An arginine stands out on the helical face of this target, a phasin domain-containing protein from Oxalobacteraceae, placing a positive charge amid aromatic and aliphatic side chains. All structures and outcomes here are a computational model's predictions, and real binding may differ.

Target sequence: MNSFVETISPAAKNHVEARIDYFSDLTVATLQSVRKLSEVNLQFSRDWLQDSTEALRTALLTPATERAPADTPSIEQVAHKLQAWQQQLNQVATEFQTSINQVVQQHAPQAARTATELAEAVTQKAAAQADQQLRLHKAAGKEILDQAHQFAAVATQNRSMEQPASMQSADGEGNKN

Starting minibinder, 63 residues: QSLFGKFLNRVYKEYVIDKSLLKLYAAIKKAEEDDSEESDEEVASAFAFYQSKVEWAAESLNQ

Predicted complex (target, then binder):
Amino acid sequence: MNSFVETISPAAKNHVEARIDYFSDLTVATLQSVRKLSEVNLQFSRDWLQDSTEALRTALLTPATERAPADTPSIEQVAHKLQAWQQQLNQVATEFQTSINQVVQQHAPQAARTATELAEAVTQKAAAQADQQLRLHKAAGKEILDQAHQFAAVATQNRSMEQPASMQSADGEGNKN
Amino acid sequence: QSLFGKFLNRVYKEYVIDKSLLKLYAAIKKAEEDDSEESDEEVASAFAFYQSKVEWAAESLNQ
């Protein structure tokens, strides 16, 4: 039987479901913030258009002798409206950040649990496979080291007339650094 | 500069991870129906790819 798949399948399913639930809530929170941003910008655009239309009407249709200086918007009035709009945008940004953080915190326990369960399921199988591969590598490494010692012995024999080679131990070349 | 830009970057990275998770899930479901060495290798490969995306995103999200 394929116990690797049997162990991983329910952990993977649970993790996928947790991700779907999280992404759904994240999407709803994001769309609610986009709606609020749109409302703020639309209200500002309407107010700006209304003010601009009234100023144009006054400039084109009201005789100069009937205009009061207060009929024209001042720089201070425009700056105040822009500042108020910027404050509303900052509030929307703050509420967005708060809403996203709440979704993340609401889902953090389940996300951690399902991710851990998936990693543990795979790790149990990988550890068993790694132990088998380590035993195979130890056997192959010993064989390679033995061949190297045979080659060194032959090379030492061929060079004994020039300079005898010092000892080598089998573990000395394969020893851990 | 951009709180919204950082949010979109995070969502993109989570999307990449979730896409690789769905690929892994599909390989697992296939392996449940086809008990073969080829299907087991496909599951192991899909999990390694999923892990690489999780590690990539964790590195990037710390920025």
């Amino acid at each position: 039987m394929n116990s690797f798949v049997e162990t991983i399948s329910p952990a993977a399913k649970n993790h996928v479901e947790a991700r779907i639930d999280y992404f759904s809530d994240l999407t709803v929170a994001t769309l609610q913030s986009v709606r609020k941003l749109s409302e703020v910008n639309l209200q500002f655009s309407r107010d700006w258009l209304q003010d601009s239309t009234e100023a144009l009407r006054t400039a084109l249709l009201t005789p100069a002798t009937e205009r009061a200086p207060a009929d024209t918007p001042s720089i201070e009035q425009v700056a105040h409206k822009l500042q108020a709009w910027q404050q509303q945008l900052n509030q929307v940004a703050t509420e967005f950040q708060t809403s996203i953080n709440q979704v993340v915190q609401q889902h953090a326990p389940q996300a951690a649990r399902t991710a851990t369960e998936l990693a543990e399921a795979v790790t149990q199988k990988a550890a068993a496979q790694a132990d088998q591969q380590l035993r195979l590598h130890k056997a192959a490494g010993k064989e390679i080291l033995d061949q190297a010692h045979q080659f060194a012995a032959v090379a030492t024999q061929n060079r004994s007339m020039e300079q005898p080679a010092s000892m080598q131990s089998a573990d000395g070349e394969g020893n851990k650094n | 500069q951009s709180l919204f830009g950082k949010f979109l970057n995070r969502v993109y990275k989570e999307y990449v991870i979730d896409k690789s998770l769905l690929k892994l899930y599909a390989a697992i479901k296939k392996a449940e129906e086809d008990d073969s060495e080829e299907s087991d290798e496909e599951v192991a490969s899909a999990f390694a790819f999923y892990q690489s995306k999780v590690e990539w995103a964790a590195e990037s999200l710390n920025q």

That arginine is Arg19, and in the starting design it forms salt bridges with Glu14 and Asp18 of the binder's first helix. This helix runs from the target's Phe96 and Ile100 at one end to its Val5 and Ser9 at the other, while the second helix meets target Asn2, Phe4, His15 and Val122. Each trial makes a swap in the current lead, the best design so far, and is judged against it.

## Trial 1: Asp40 to Arg

Swapping Asp40 to Arg in the binder's second helix is predicted to be helpful, and the variant becomes the current lead. The aspartate hydrogen-bonds to target Asn2, whereas the arginine, in a shifted pose, lies against target Phe4. Covering that ring with a long side chain may outweigh the cost of approaching the target's positive Lys125.

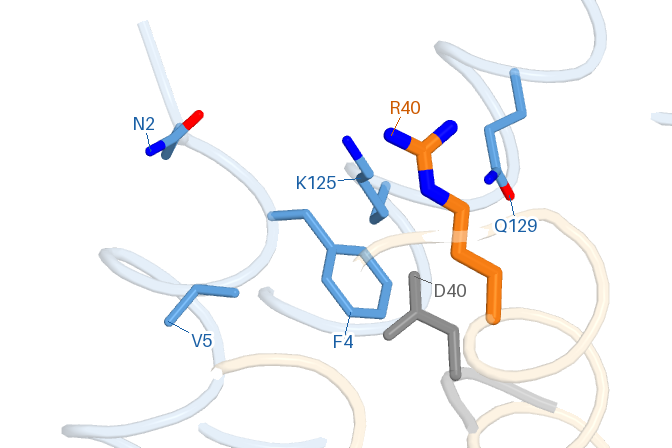
Asp40 to Arg, with the old side chain in gray, the new one in orange, and target Asn2, Phe4, Val5, Lys125 and Gln129 in blue. Here and below, any dashes link polar atoms that lie close in one sampled model; the text counts only contacts that most of the models share.

## Trial 2: Tyr25 to Glu

With Tyr25 to Glu in the first helix, predicted affinity decreases sharply, so the tyrosine stays. Its ring spans target Ala12, Lys13 and Val16, of which glutamate reaches only Val16. A small, charged group is probably a poor substitute for a broad aromatic face on this largely nonpolar patch.

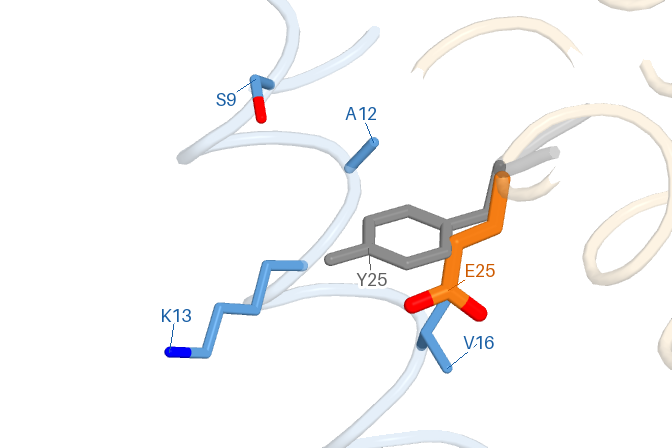
Tyr25 to Glu beside target Ser9, Ala12, Lys13 and Val16.

## Trial 3: Phe47 to Val

Phe47 to Val, in the second helix, is predicted to be neutral and is not carried forward. Phenylalanine rests on target Leu118, Ala119 and Val122; valine keeps Val122 and picks up target Phe4 as the binder resettles. Binder Tyr50 takes over Leu118, so the gains and losses may simply balance.

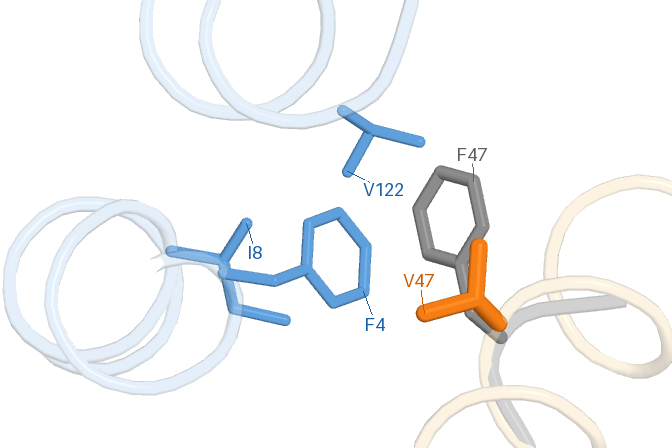
Phe47 to Val near target Phe4, Ile8 and Val122, with the old binder overlaid on the new pose.

## Trial 4: Val11 to Ala

After Val11 to Ala in the first helix, the design is predicted to bind more weakly, and the current lead stands. Valine only grazes target Phe23 and Leu26, and alanine finds no lasting contact. The pose moves, however, and binder Phe7, Glu14 and Leu21 each lose a contact while others form. Valine's bulk may help seat the helix.

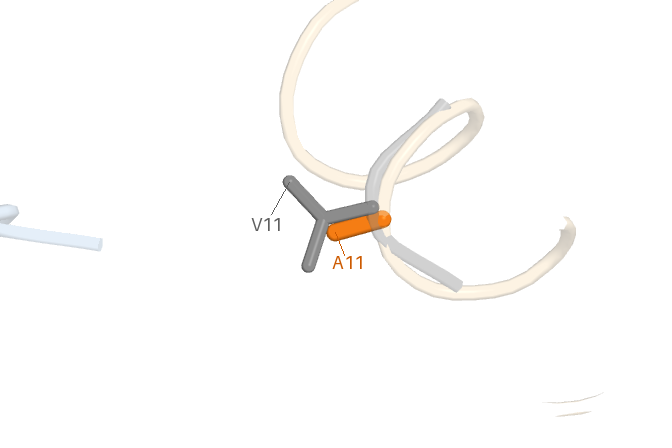
Val11 to Ala, with the old binder overlaid on the new pose and no target residue near enough to draw.

## Trial 5: Glu14 to Leu

Changing Glu14 to Leu, midway along the first helix, is predicted to be very harmful, and glutamate is retained. It makes a salt bridge and a backbone hydrogen bond with target Arg19, hydrogen-bonds to Tyr22, and fits against Tyr22, Phe23 and Leu26. The leucine variant cannot be placed reliably, so this trial does not tell us whether polarity or shape is at fault.

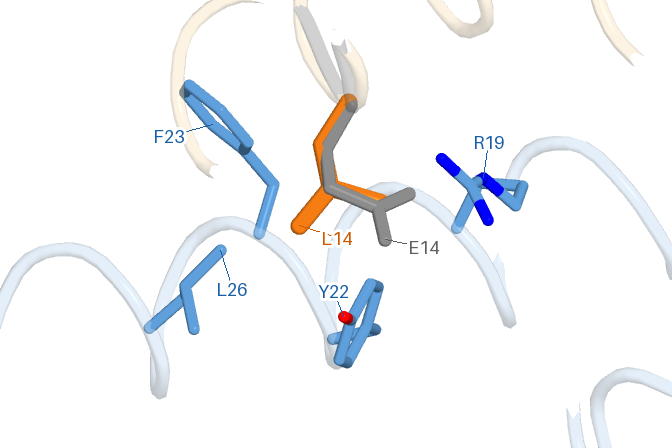
Glu14 to Leu among target Arg19, Tyr22, Phe23 and Leu26, with the variant superimposed on the earlier pose.

## Trial 6: Ala44 to Leu

Predicted affinity increases with Ala44 to Leu in the second helix, which joins Arg40 in the current lead. Alanine has no consistent partner, but leucine reaches both Phe4 and Ala126 of the target. The pose adjusts, adding contacts along the first helix too. The likely benefit is that a larger hydrophobic side chain fills space that a methyl group leaves open.

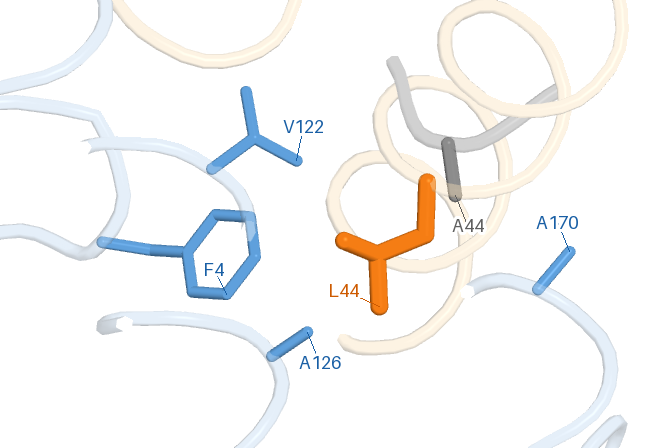
Ala44 to Leu with target Phe4, Val122 and Ala126.

## Trial 7: Leu44 to Ile

At the same position, Leu44 to Ile is predicted to be harmless but no improvement, so leucine remains. Isoleucine touches the same target residues, Phe4 and Ala126. This spot seems to care more about nonpolar bulk than about where the side chain branches.

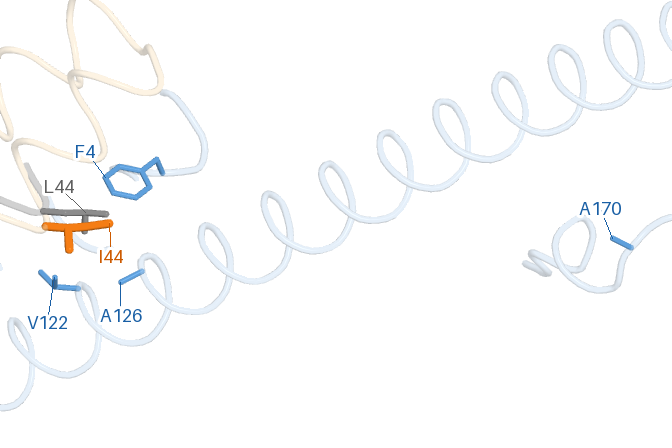
Leu44 to Ile with target Phe4, Val122 and Ala126.

## Trial 8: Phe47 to Tyr

Phe47 to Tyr leaves predicted affinity about where it was, and the current lead is unchanged. Tyrosine preserves the contacts with target Ala119 and Val122 and adds Leu118. Since valine is also tolerated, some nonpolar contact with Val122 may be all this position needs.

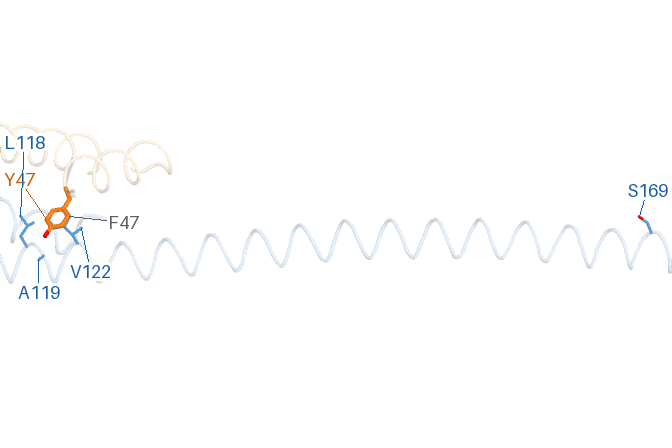
Phe47 to Tyr beside target Leu118, Ala119 and Val122.

## Trial 9: Glu32 to Asp

Shortening Glu32 to Asp, late in the first helix, is predicted to be neutral, and the swap is set aside. Glutamate leans on target Val5 and hydrogen-bonds to Ser9. Aspartate keeps Val5 and meets target Met1 but gives up the hydrogen bond, which appears to be replaceable at this edge of the interface.

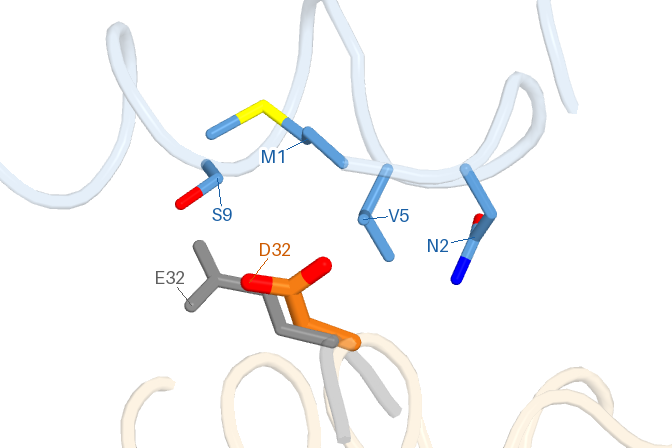
Glu32 to Asp near target Met1, Asn2, Val5 and Ser9.

## Trial 10: Glu55 to Arg

With Glu55 to Arg in the second helix, the design is predicted to bind about as tightly as before, so Glu55 stays. Glutamate touches target Met167, while arginine has no settled partner, and a shift in pose trades contacts elsewhere. Tolerance of a full charge reversal suggests a peripheral position.

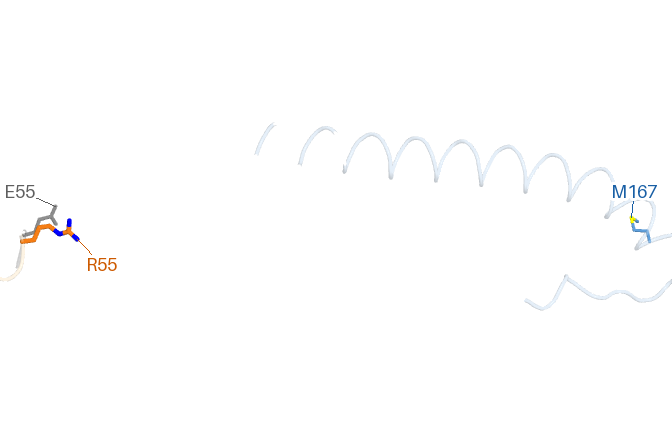
Glu55 to Arg with target Met167.

## Trial 11: Gln51 to Arg

One turn back along that helix, Gln51 to Arg is predicted to be harmless, without displacing the current lead. Glutamine just brushes target Ala119, and arginine makes no persistent contact. There is apparently little here to lose.

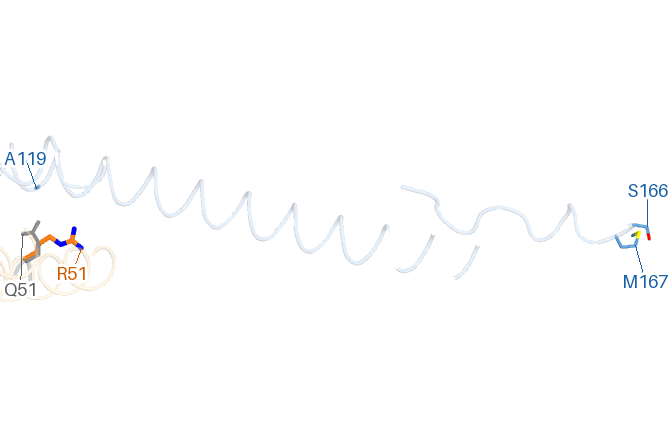
Gln51 to Arg near target Ala119, Ser166 and Met167.

## Trial 12: Glu37 to Asp

Glu37 to Asp, at the start of the second helix, makes no appreciable difference to predicted affinity and is not kept. Glutamate skims target Gln129 and Gln133, and aspartate only Gln129. The charge is conserved, and such glancing contacts probably contribute little.

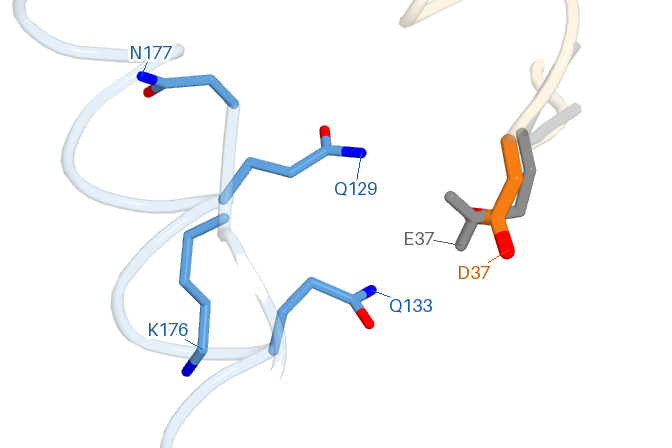
Glu37 to Asp near target Gln129 and Gln133.

## Trial 13: Glu14 to Met

The swap of Glu14 to Met is predicted to be neutral, leaving the current lead in place. In this design, glutamate lies against target Tyr22 and Phe23 and hydrogen-bonds to Tyr22. Methionine loses the bond but still touches both rings. That suggests a long, flexible side chain can serve here without any charge.

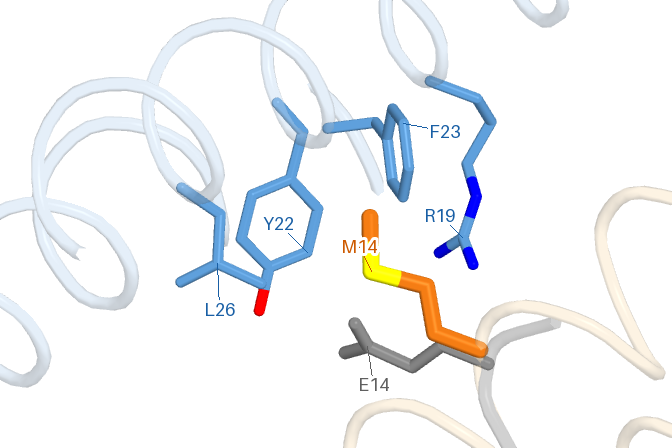
Glu14 to Met among target Arg19, Tyr22, Phe23 and Leu26.

## Trial 14: Glu14 to Leu alongside Leu44

Tried now with Leu44 present, Glu14 to Leu is predicted to be strongly deleterious and is again dropped. Leucine loses target Tyr22 and Phe23, making only marginal contact with Arg19 and Leu26 in an altered pose. Because methionine is tolerated, lost charge alone is an unlikely cause. More plausibly, the shorter, branched leucine cannot reach along the two rings.

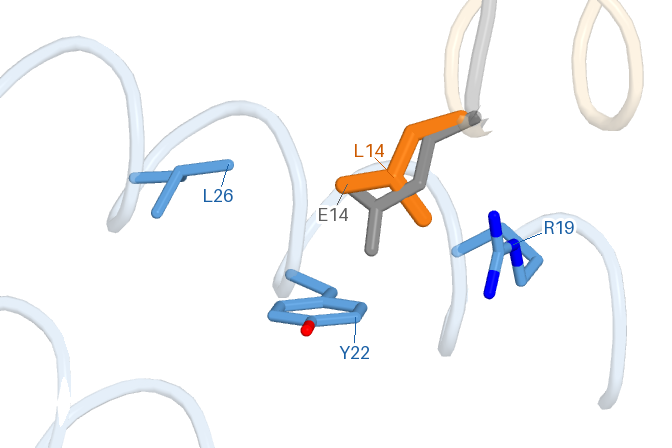
Glu14 to Leu near target Arg19, Tyr22 and Leu26, with the old binder overlaid on the new pose.

## Trial 15: Asp18 to Lys

Predicted affinity decreases with Asp18 to Lys in the first helix, so aspartate is kept. Its salt bridge to target Arg19 gives way to a contact between lysine and target Phe23. The binder also shifts, losing contacts with target Gln97, Ile100 and Val104. Putting a positive charge beside Arg19 is a reasonable suspect.

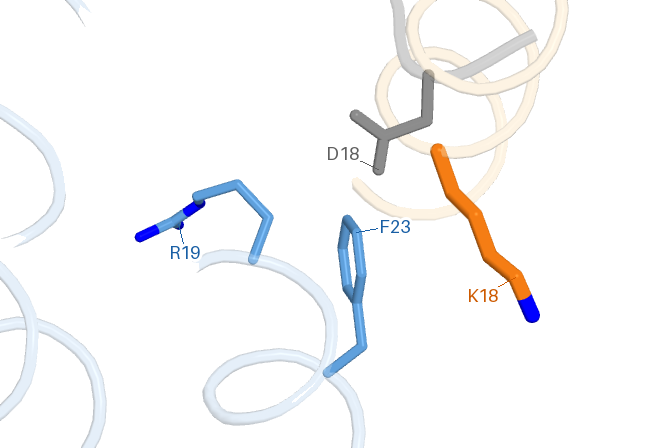
Asp18 to Lys with target Arg19 and Phe23.

## Trial 16: Leu21 to Lys

A turn further along, Leu21 to Lys gives a design predicted to bind far more weakly, and it goes no further. Leucine nestles against target His15 and Val16, whereas the lysine variant has no dependable modelled placement to inspect. Presumably it is costly to bury a charge here, especially a positive one near target Arg19.

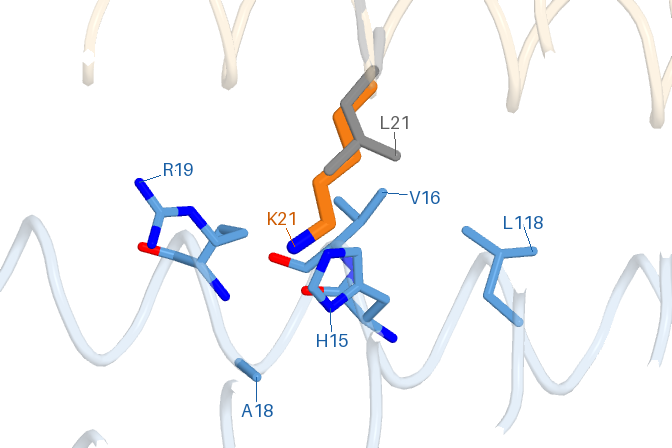
Leu21 to Lys near target His15, Val16 and Arg19, with the variant superimposed on the earlier pose.

## Trial 17: Phe7 to Ser

Phe7 to Ser, early in the first helix, is predicted to be beneficial and enters the current lead. Phenylalanine contacts target Phe96 and Ile100, and serine keeps only Phe96, so the local contacts do not explain the gain. But the pose changes, and the binder's own Phe4 now settles against target Ser33, Val34 and Leu37. Removing one bulky ring may let a neighbouring ring find a better seat.

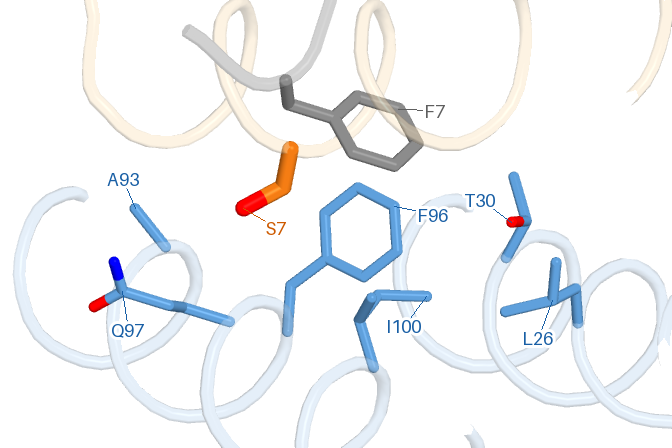
Phe7 to Ser among target Leu26, Thr30, Ala93, Phe96, Gln97 and Ile100.

## Trial 18: Asp18 to His

Asp18 to His is predicted to be neutral and is not adopted. Histidine exchanges the salt bridge with target Arg19 for contacts with target Ile20 and Phe23, while binder Ile17 comes against Arg19. The salt bridge therefore looks dispensable in this design, which fits the idea that lysine suffers from its positive charge.

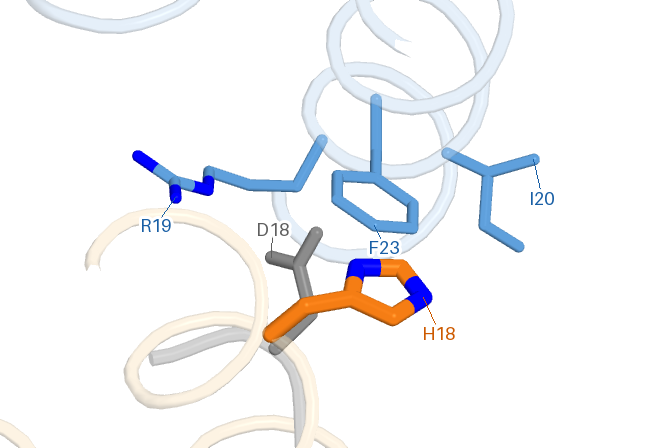
Asp18 to His with target Arg19, Ile20 and Phe23.

## Trial 19: Leu21 to Met

Predicted affinity holds steady with Leu21 to Met, and leucine stays. Both side chains lie against target His15, Val16 and Arg19. Methionine is long and flexible like lysine but uncharged, so the contrast points to a need for nonpolar character, with some freedom in shape.

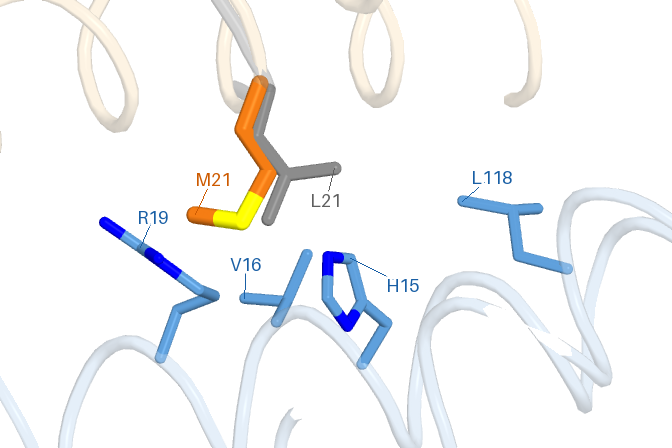
Leu21 to Met beside target His15, Val16, Arg19 and Leu118.

## What the target wants

The best design overall carries Asp40 to Arg, Ala44 to Leu and Phe7 to Ser, and is predicted to bind far more tightly than the starting design.

Final sequence: QSLFGKSLNRVYKEYVIDKSLLKLYAAIKKAEEDDSEESREEVLSAFAFYQSKVEWAAESLNQ

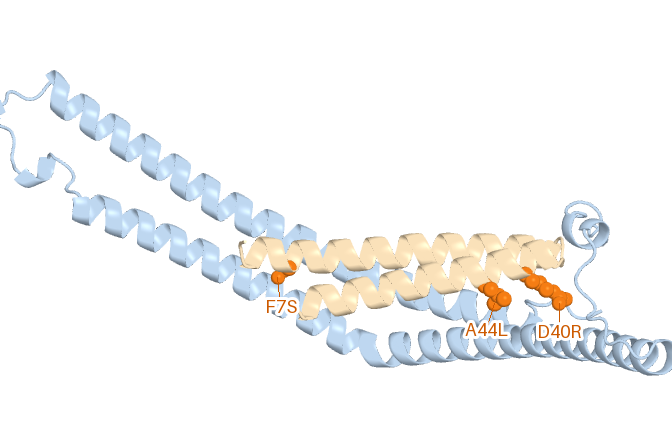
The whole final complex, with the target in pale blue, the binder in pale orange and the side chains that differ from the start as orange spheres.

The predictions favor a binder whose first helix covers the nonpolar surface around target Arg19. Binder position 14 wants a long, unbranched side chain, Glu or Met, against target Tyr22 and Phe23. Position 21 wants a hydrophobic one, Leu or Met, on target His15 and Val16, and position 25 does well with tyrosine across target Ala12, Lys13 and Val16. Valine is preferred to alanine at 11, and either Asp or His suits 18. At position 7, serine outranks phenylalanine, apparently by letting binder Phe4 reach the patch around target Val34 and Leu37.

On the second helix, the predictions favor covering target Phe4, with Arg at binder position 40 and Leu or Ile at 44. Position 47 accepts Phe, Tyr or Val, while 32, 37, 51 and 55 are indifferent to the swaps tried.

The choices predicted to cost most are leucine at 14, lysine at 21 and glutamate at 25, followed by alanine at 11 and lysine at 18. Across these models, well-fitted nonpolar contact seems to matter more than keeping any particular hydrogen bond or salt bridge.